# Mutating a nanobody against a Brevundimonas nucleoside diphosphate kinase regulator

The target was the nucleoside diphosphate kinase regulator from an unclassified Brevundimonas.

Target sequence: MSPRPKIYIGAADHDRLSRLVGDMPGAGVAGLLQQELDRAVVEPEGRPARGAPLYRWLHYVDGRSETPRRIQIVMPQDADIDAGKVSILSHVGAGLIGLAEGRTIAWTDPSGAERRLTLVRIEEPEDG

Starting nanobody, numbered sequentially along the chain: EVQLVESGGGLVQAGGSLRLSCVASGITIGGRLLAWYRQPPGNERDWVATILRSIITYADSVKGRFTVSRDNAKNTLYLQMNSLEPEDTATYYCWDNRNQIWGQGTLVTVSS

Predicted structure:
Amino acid sequence: MSPRPKIYIGAADHDRLSRLVGDMPGAGVAGLLQQELDRAVVEPEGRPARGAPLYRWLHYVDGRSETPRRIQIVMPQDADIDAGKVSILSHVGAGLIGLAEGRTIAWTDPSGAERRLTLVRIEEPEDG
Amino acid sequence: EVQLVESGGGLVQAGGSLRLSCVASGITIGGRLLAWYRQPPGNERDWVATILRSIITYADSVKGRFTVSRDNAKNTLYLQMNSLEPEDTATYYCWDNRNQIWGQGTLVTVSS
């Protein structure tokens, strides 16, 4: 099993995500997100993102797949699967947040199956 | 069974170039998520580059100097390394995402 890579989260994102999960049970997806937030390297605002931030287009693969998916990780109220906007409170969102390009994160889901995500690309920032 | 075999490493002067090869057997490399990593002496493996279909990404430290390509007919992944620096000294590995398989590595030494 691969060790969990370091993750990098901007201070503003870390703060609002910590508030989001602070009132939730420590199991399931919320538990995964809490673990990731607890170990994250928190970066000052205004720097280029080293890890996948909220509201940025990302390319990733799930498990053994070679079919890249293009998504943004968003706060739950902004989720829209048809538009590629995936809630931070999903295994994909919680798994990818703060992950650097080329890195893989793995965990065991409640059924005992190994899950893993590999971040292929963080797109450059765009206007709007 | 899947095997990855790296080659092309050697001693090169700073500013020089090398092309590494990773020959795969037991898989076809077309369309697969493959990567190059490197391990400097006494350090952990660092990610260098990833290729998946038309998506190619590089670590910041190698952008503009290294180029990944593949030859499906030869079932071979390449890493073209230009403008080499002593900090590029490492054992270079290719990696297959689907099977989580590493090659044995090929040593690159860049002298000043």

All structures and binding effects described here came from computational prediction rather than laboratory measurement.

## CDR1 and CDR2 near target V61, E66 and P68

The first variant, G to N at position 31 of the binder's CDR1, was expected to bind about as well as the starting design, which remained the parent sequence. Glycine only grazed target E66, as did asparagine. Binder R32 gained some packing against E66, without apparent benefit.

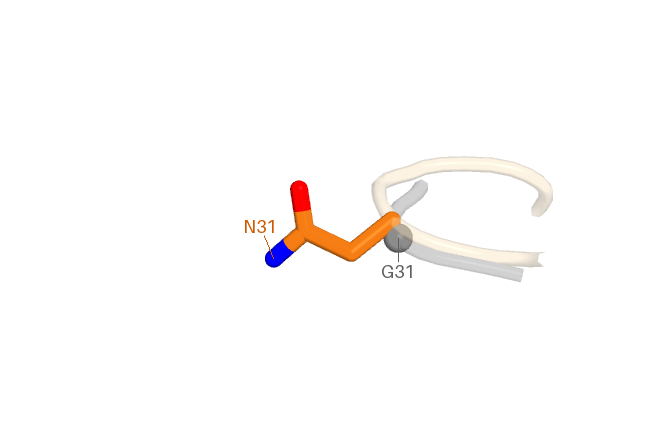
G to N at position 31, with the old residue gray and the new one orange; target residues, blue in close-ups, were too distant to be drawn here. The close-ups each come from a single predicted structure, whose polar contacts are dashed; some don't hold up in repeat predictions, and the text doesn't count them.

Bearing R to K at position 53 in CDR2, the binder was predicted to bind less strongly than the parent sequence. Arginine had donated a hydrogen bond to the backbone of target E66 and rested against target P68, whereas the lysine variant could not be placed reliably. Lysine keeps the positive charge, so arginine's reach or flat guanidinium group may have mattered.

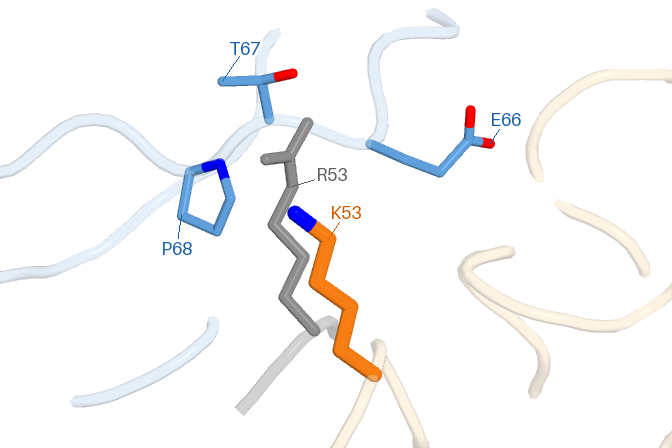
R to K at position 53, with target E66, T67 and P68.

The variant with L to T at position 33 in CDR1 was classed as sharply lowering predicted affinity. Leucine had made a hydrophobic contact with V61 on a target strand, and no dependable binding mode emerged with threonine. The shorter, more polar side chain probably could not cover that surface.

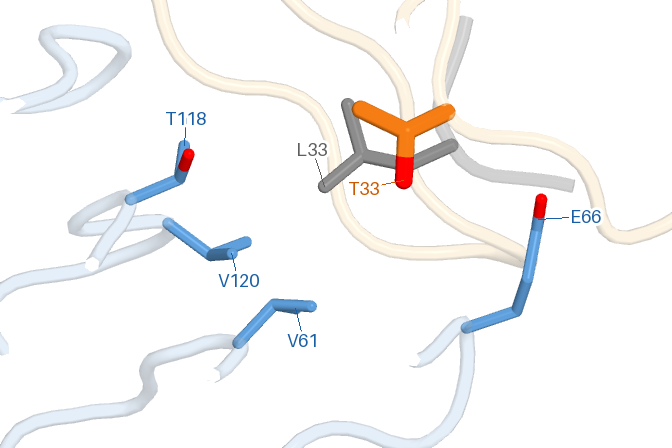
L to T at position 33, with target V61, E66, T118 and V120.

Modeling L to E at position 33 suggested much poorer binding, again with an uncertain complex. In leucine's place, glutamate would bring a charge next to target V61, where shedding water would be costly. Both replacements pointed to a need for nonpolar bulk, and L33 stayed.

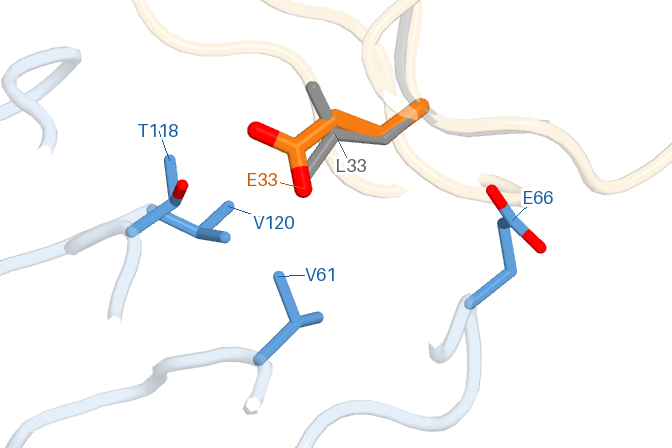
L to E at position 33, overlaid on the parent's pose, with target V61, E66, T118 and V120.

In the computational screen, G to S at position 31 was predicted to weaken binding. Glycine had hardly reached target E66, yet the serine variant had no reliable placement. The contacts did not explain why asparagine was tolerated and serine was not.

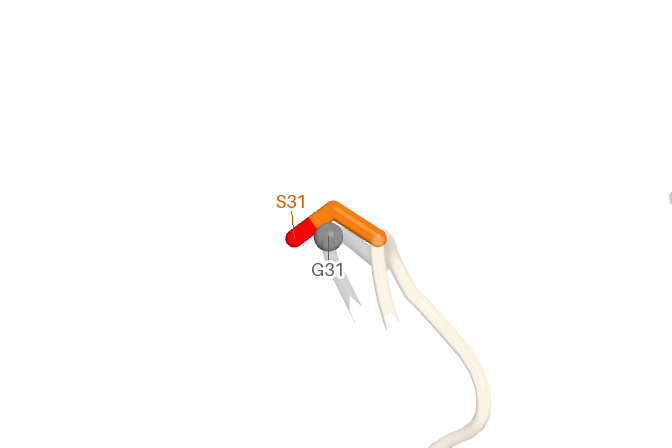
G to S at position 31, with no target residue near enough to draw.

When R to Y at position 32 in CDR1 was modeled, the complex was strongly destabilized, so the starting design was still the parent sequence. Arginine had only brushed target E66, and the variant's orientation was uncertain. Losing a positive charge near that glutamate might have contributed, but such a marginal contact was thin evidence.

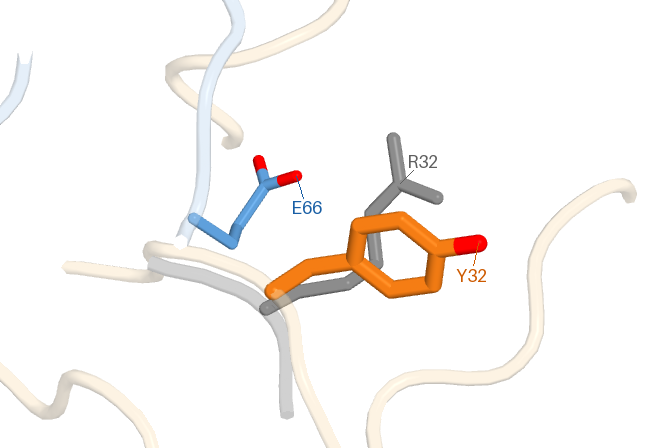
R to Y at position 32, overlaid on the parent's pose, with target E66.

## CDR2 and CDR3 across the target's strands and loops

The variant combining L to F at position 52 in CDR2 with N to F at position 97 in CDR3 was expected to bind far more strongly, and it became the parent sequence. Binder L52 had lain against target loop residues E66 and P68, while F52 kept P68 and reached the strand residues V61 and V120. Binder N97 had formed hydrogen bonds with target R116 and the backbone of target G63. F97 retained only its own backbone bond to R116, but nestled against target V61, D62, G63, T104, R116, L117 and T118.

The surrounding interface shifted too. Binder T50 gained packing and a hydrogen bond to the backbone of target G102, as framework residue Y37 lost its bond there. Binder W47 traded target E101 for R103, and binder R53 lost its bond to the target E66 backbone. Broad aromatic coverage of the strands plausibly outweighed the lost hydrogen bonds, although the gain could not be assigned to either mutation alone.

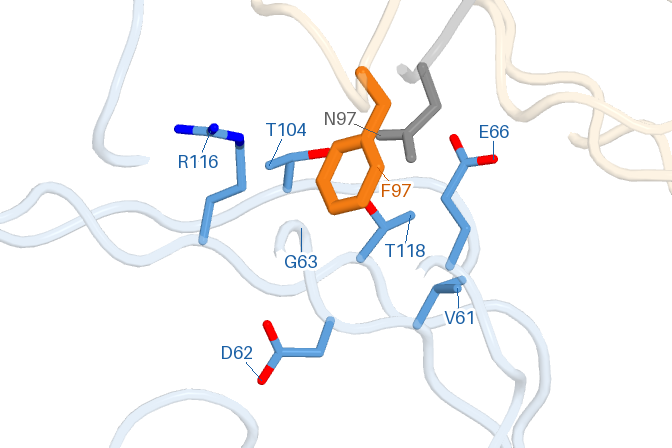
N to F at position 97, with target V61, D62, G63, E66, T104, R116 and T118.

Bearing R to N at position 98 in CDR3, the binder was predicted to bind far less strongly than the new parent sequence, and the mutation was dropped. Arginine had leaned on target E66, while the variant gave no trustworthy complex. Asparagine may have been too small to pack against that loop.

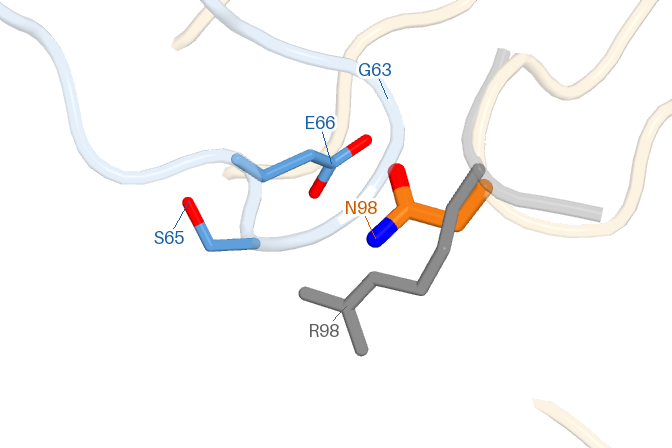
R to N at position 98, overlaid on the parent's pose, with target G63, S65 and E66.

The variant pairing T to I at position 50 with R to K at position 53, both in CDR2, was classed as greatly lowering predicted affinity and was discarded. Binder T50 had bonded to the backbone of target G102 and binder R53 had touched target P68, but the variant's contacts could not be established. Isoleucine lacks threonine's hydroxyl, and the lysine had already been unfavorable in the starting design, so either or both could have been responsible.

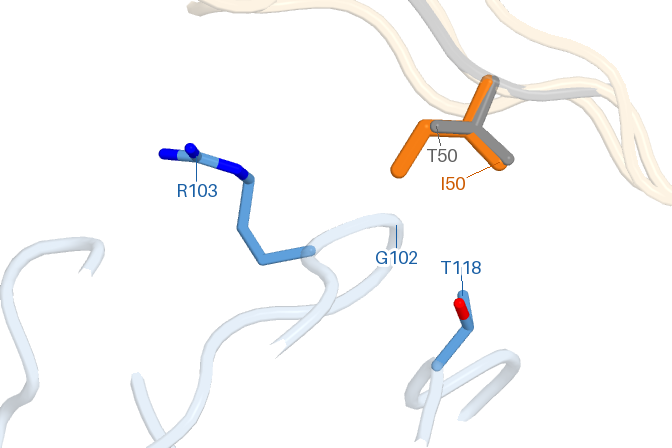
T to I at position 50, overlaid on the parent's pose, with target G102, R103 and T118.

Modeling R to Y at position 98 suggested better binding, and this mutation joined the parent sequence. Tyrosine kept arginine's contact with target E66, added packing against target G63, and made a backbone hydrogen bond to target R116. Binder R32 also formed a salt bridge with E66, while binder D96 no longer held its negative charge close to that glutamate. Taken with the asparagine result, this implied that position 98 needed a large packing surface more than a positive charge.

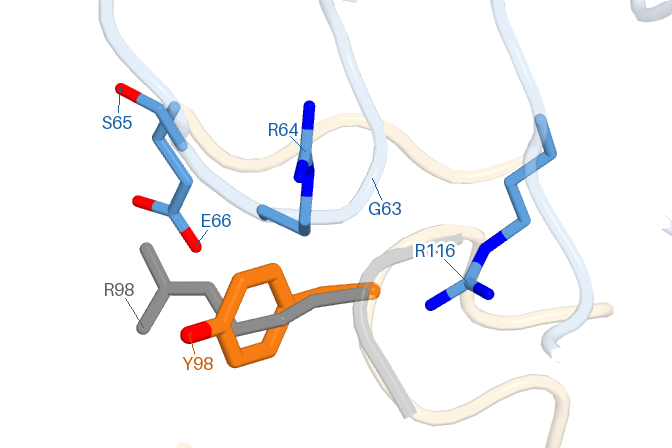
R to Y at position 98, with target G63, R64, S65, E66 and R116.

In the screen, T to S at position 57 in CDR2 was predicted to weaken binding greatly, so threonine stayed. It had contacted target E101 and G102, whereas serine reached only E101. New packing of binder I55 on target V120 and a hydrogen bond from binder Q100 to target R116 did not compensate. Threonine's methyl group may have helped seat CDR2, though the contact change was small for so large an effect.

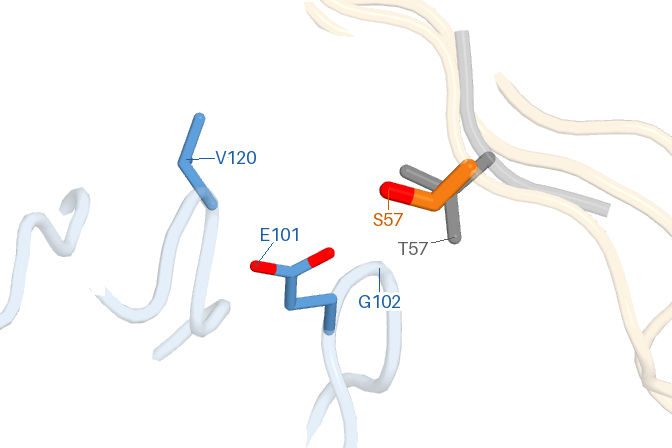
T to S at position 57, with target E101, G102 and V120.

When F to V at position 97 was modeled, the complex was severely destabilized, and F97 was kept. The ring had spanned target V61 to G63, T104, and R116 to T118, while the valine variant found no convincing placement. Valine is also hydrophobic, so the site appeared to need the size and flat shape of the ring as well.

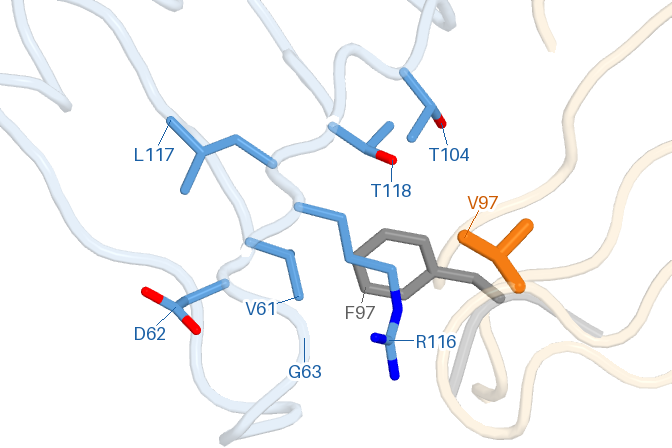
F to V at position 97, overlaid on the parent's pose, with target V61, D62, G63, T104, R116, L117 and T118.

## CDR2 around target V120 and E101

The variant with I to V at position 55 was expected to bind much more weakly than the parent sequence and was not carried forward. Isoleucine had only skimmed target V120, and the smaller valine actually packed against it. The contacts therefore did not account for the result.

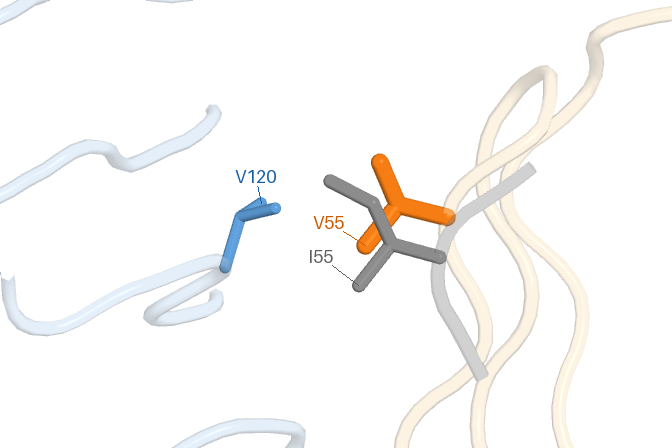
I to V at position 55, with target V120.

Bearing F to Y at position 52, the binder was predicted to bind with roughly unchanged strength, and the parent sequence kept F52. Tyrosine preserved the packing on target V61 and V120, lost target P68, and added a hydrogen bond to the backbone of target E66. Binder I55 also settled against V120. The shared ring probably did most of the work, with the added bond bringing no net gain.

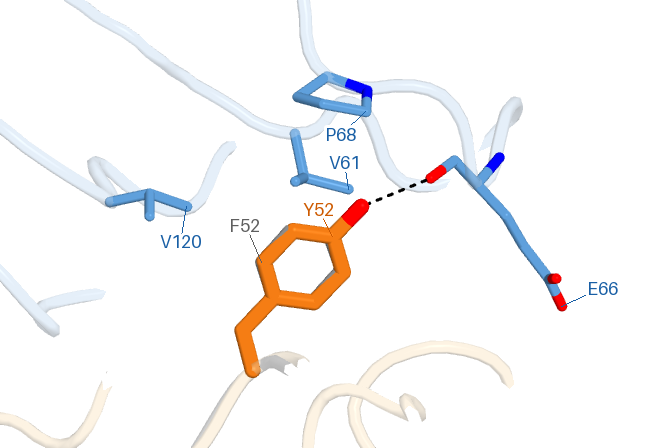
F to Y at position 52, with target V61, E66, P68 and V120.

The variant combining F to Y at position 52 with T to E at position 57 was classed as steeply lowering predicted affinity and was set aside. In the parent sequence, F52 had covered target V61, P68 and V120, and T57 had met target E101 and G102. The variant could not be positioned with confidence. Because the tyrosine alone was neutral, glutamate was the likelier cause, perhaps through repulsion from E101 or a poor fit in threonine's space.

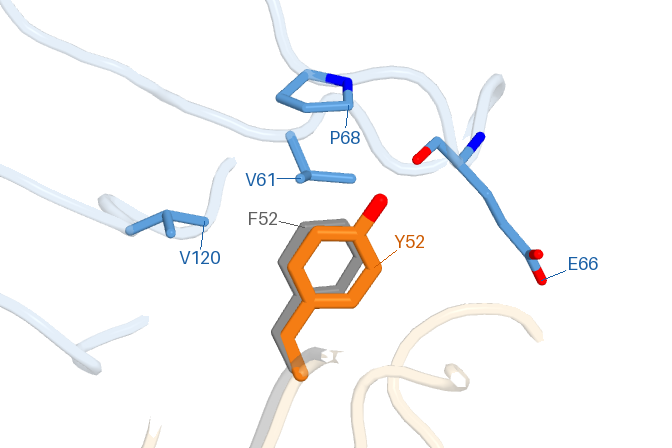
F to Y at position 52 in the double variant, overlaid on the parent's pose, with target V61, E66, P68 and V120.

## CDR3 beside target E114 and R116

Modeling Q to N at position 100 suggested better binding, and the mutation was kept. Both amides formed a hydrogen bond with target E114 and lay against target R116. The new contact came from binder W95, which now also packed against R116. Shortening the side chain by a methylene may have let CDR3 settle closer while preserving the polar interaction.

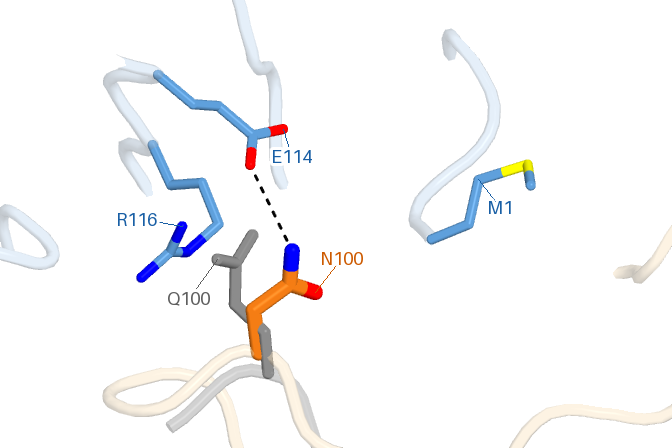
Q to N at position 100, with target M1, E114 and R116.

## The interface as a whole

That last variant was the best design overall, with a confidently modeled interface and far better predicted binding than the start. It carried L to F at position 52, N to F at position 97, R to Y at position 98 and Q to N at position 100.

Final sequence: EVQLVESGGGLVQAGGSLRLSCVASGITIGGRLLAWYRQPPGNERDWVATIFRSIITYADSVKGRFTVSRDNAKNTLYLQMNSLEPEDTATYYCWDFYNNIWGQGTLVTVSS

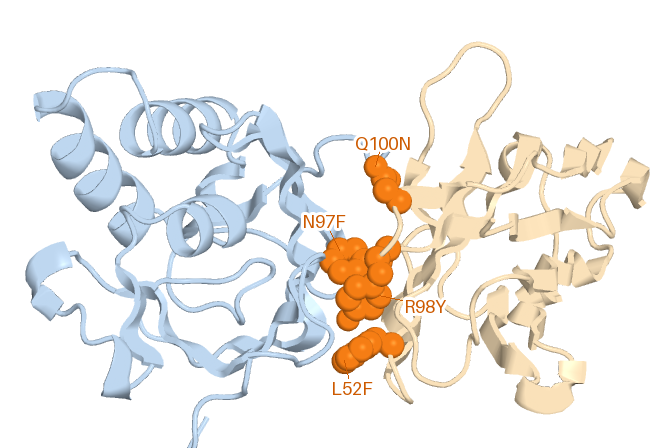
The whole final complex, with the target pale blue, the binder pale orange and the side chains that differ from the start as orange spheres.

The predictions favored aromatic coverage of the target's strands and the adjoining loop. Binder F97 made the broadest contact, reaching from target V61 to T104 and T118. Either phenylalanine or tyrosine at position 52 covered target V61 and V120, and binder Y98 lay along target G63, S65 and E66. Target R116 was held by backbone hydrogen bonds from binder positions 97 and 98 and by packing from W95 and N100, whose short amide also bonded to target E114.

Around that core, the favored binder kept nonpolar L33 against target T118, framework W47 against target G102 and R103, and R53 against target P68. It also kept threonines at positions 50 and 57, the first bonding to the backbone of target G102 and the second fitting against E101 and G102.

The predictions argued against polar replacements at binder position 33, small side chains at 97 or 98, tyrosine at 32, serine at 31 and probably glutamate at 57. They also disfavored lysine at 53, valine at 55 and serine at 57, so even conservative mutations in CDR2 called for caution.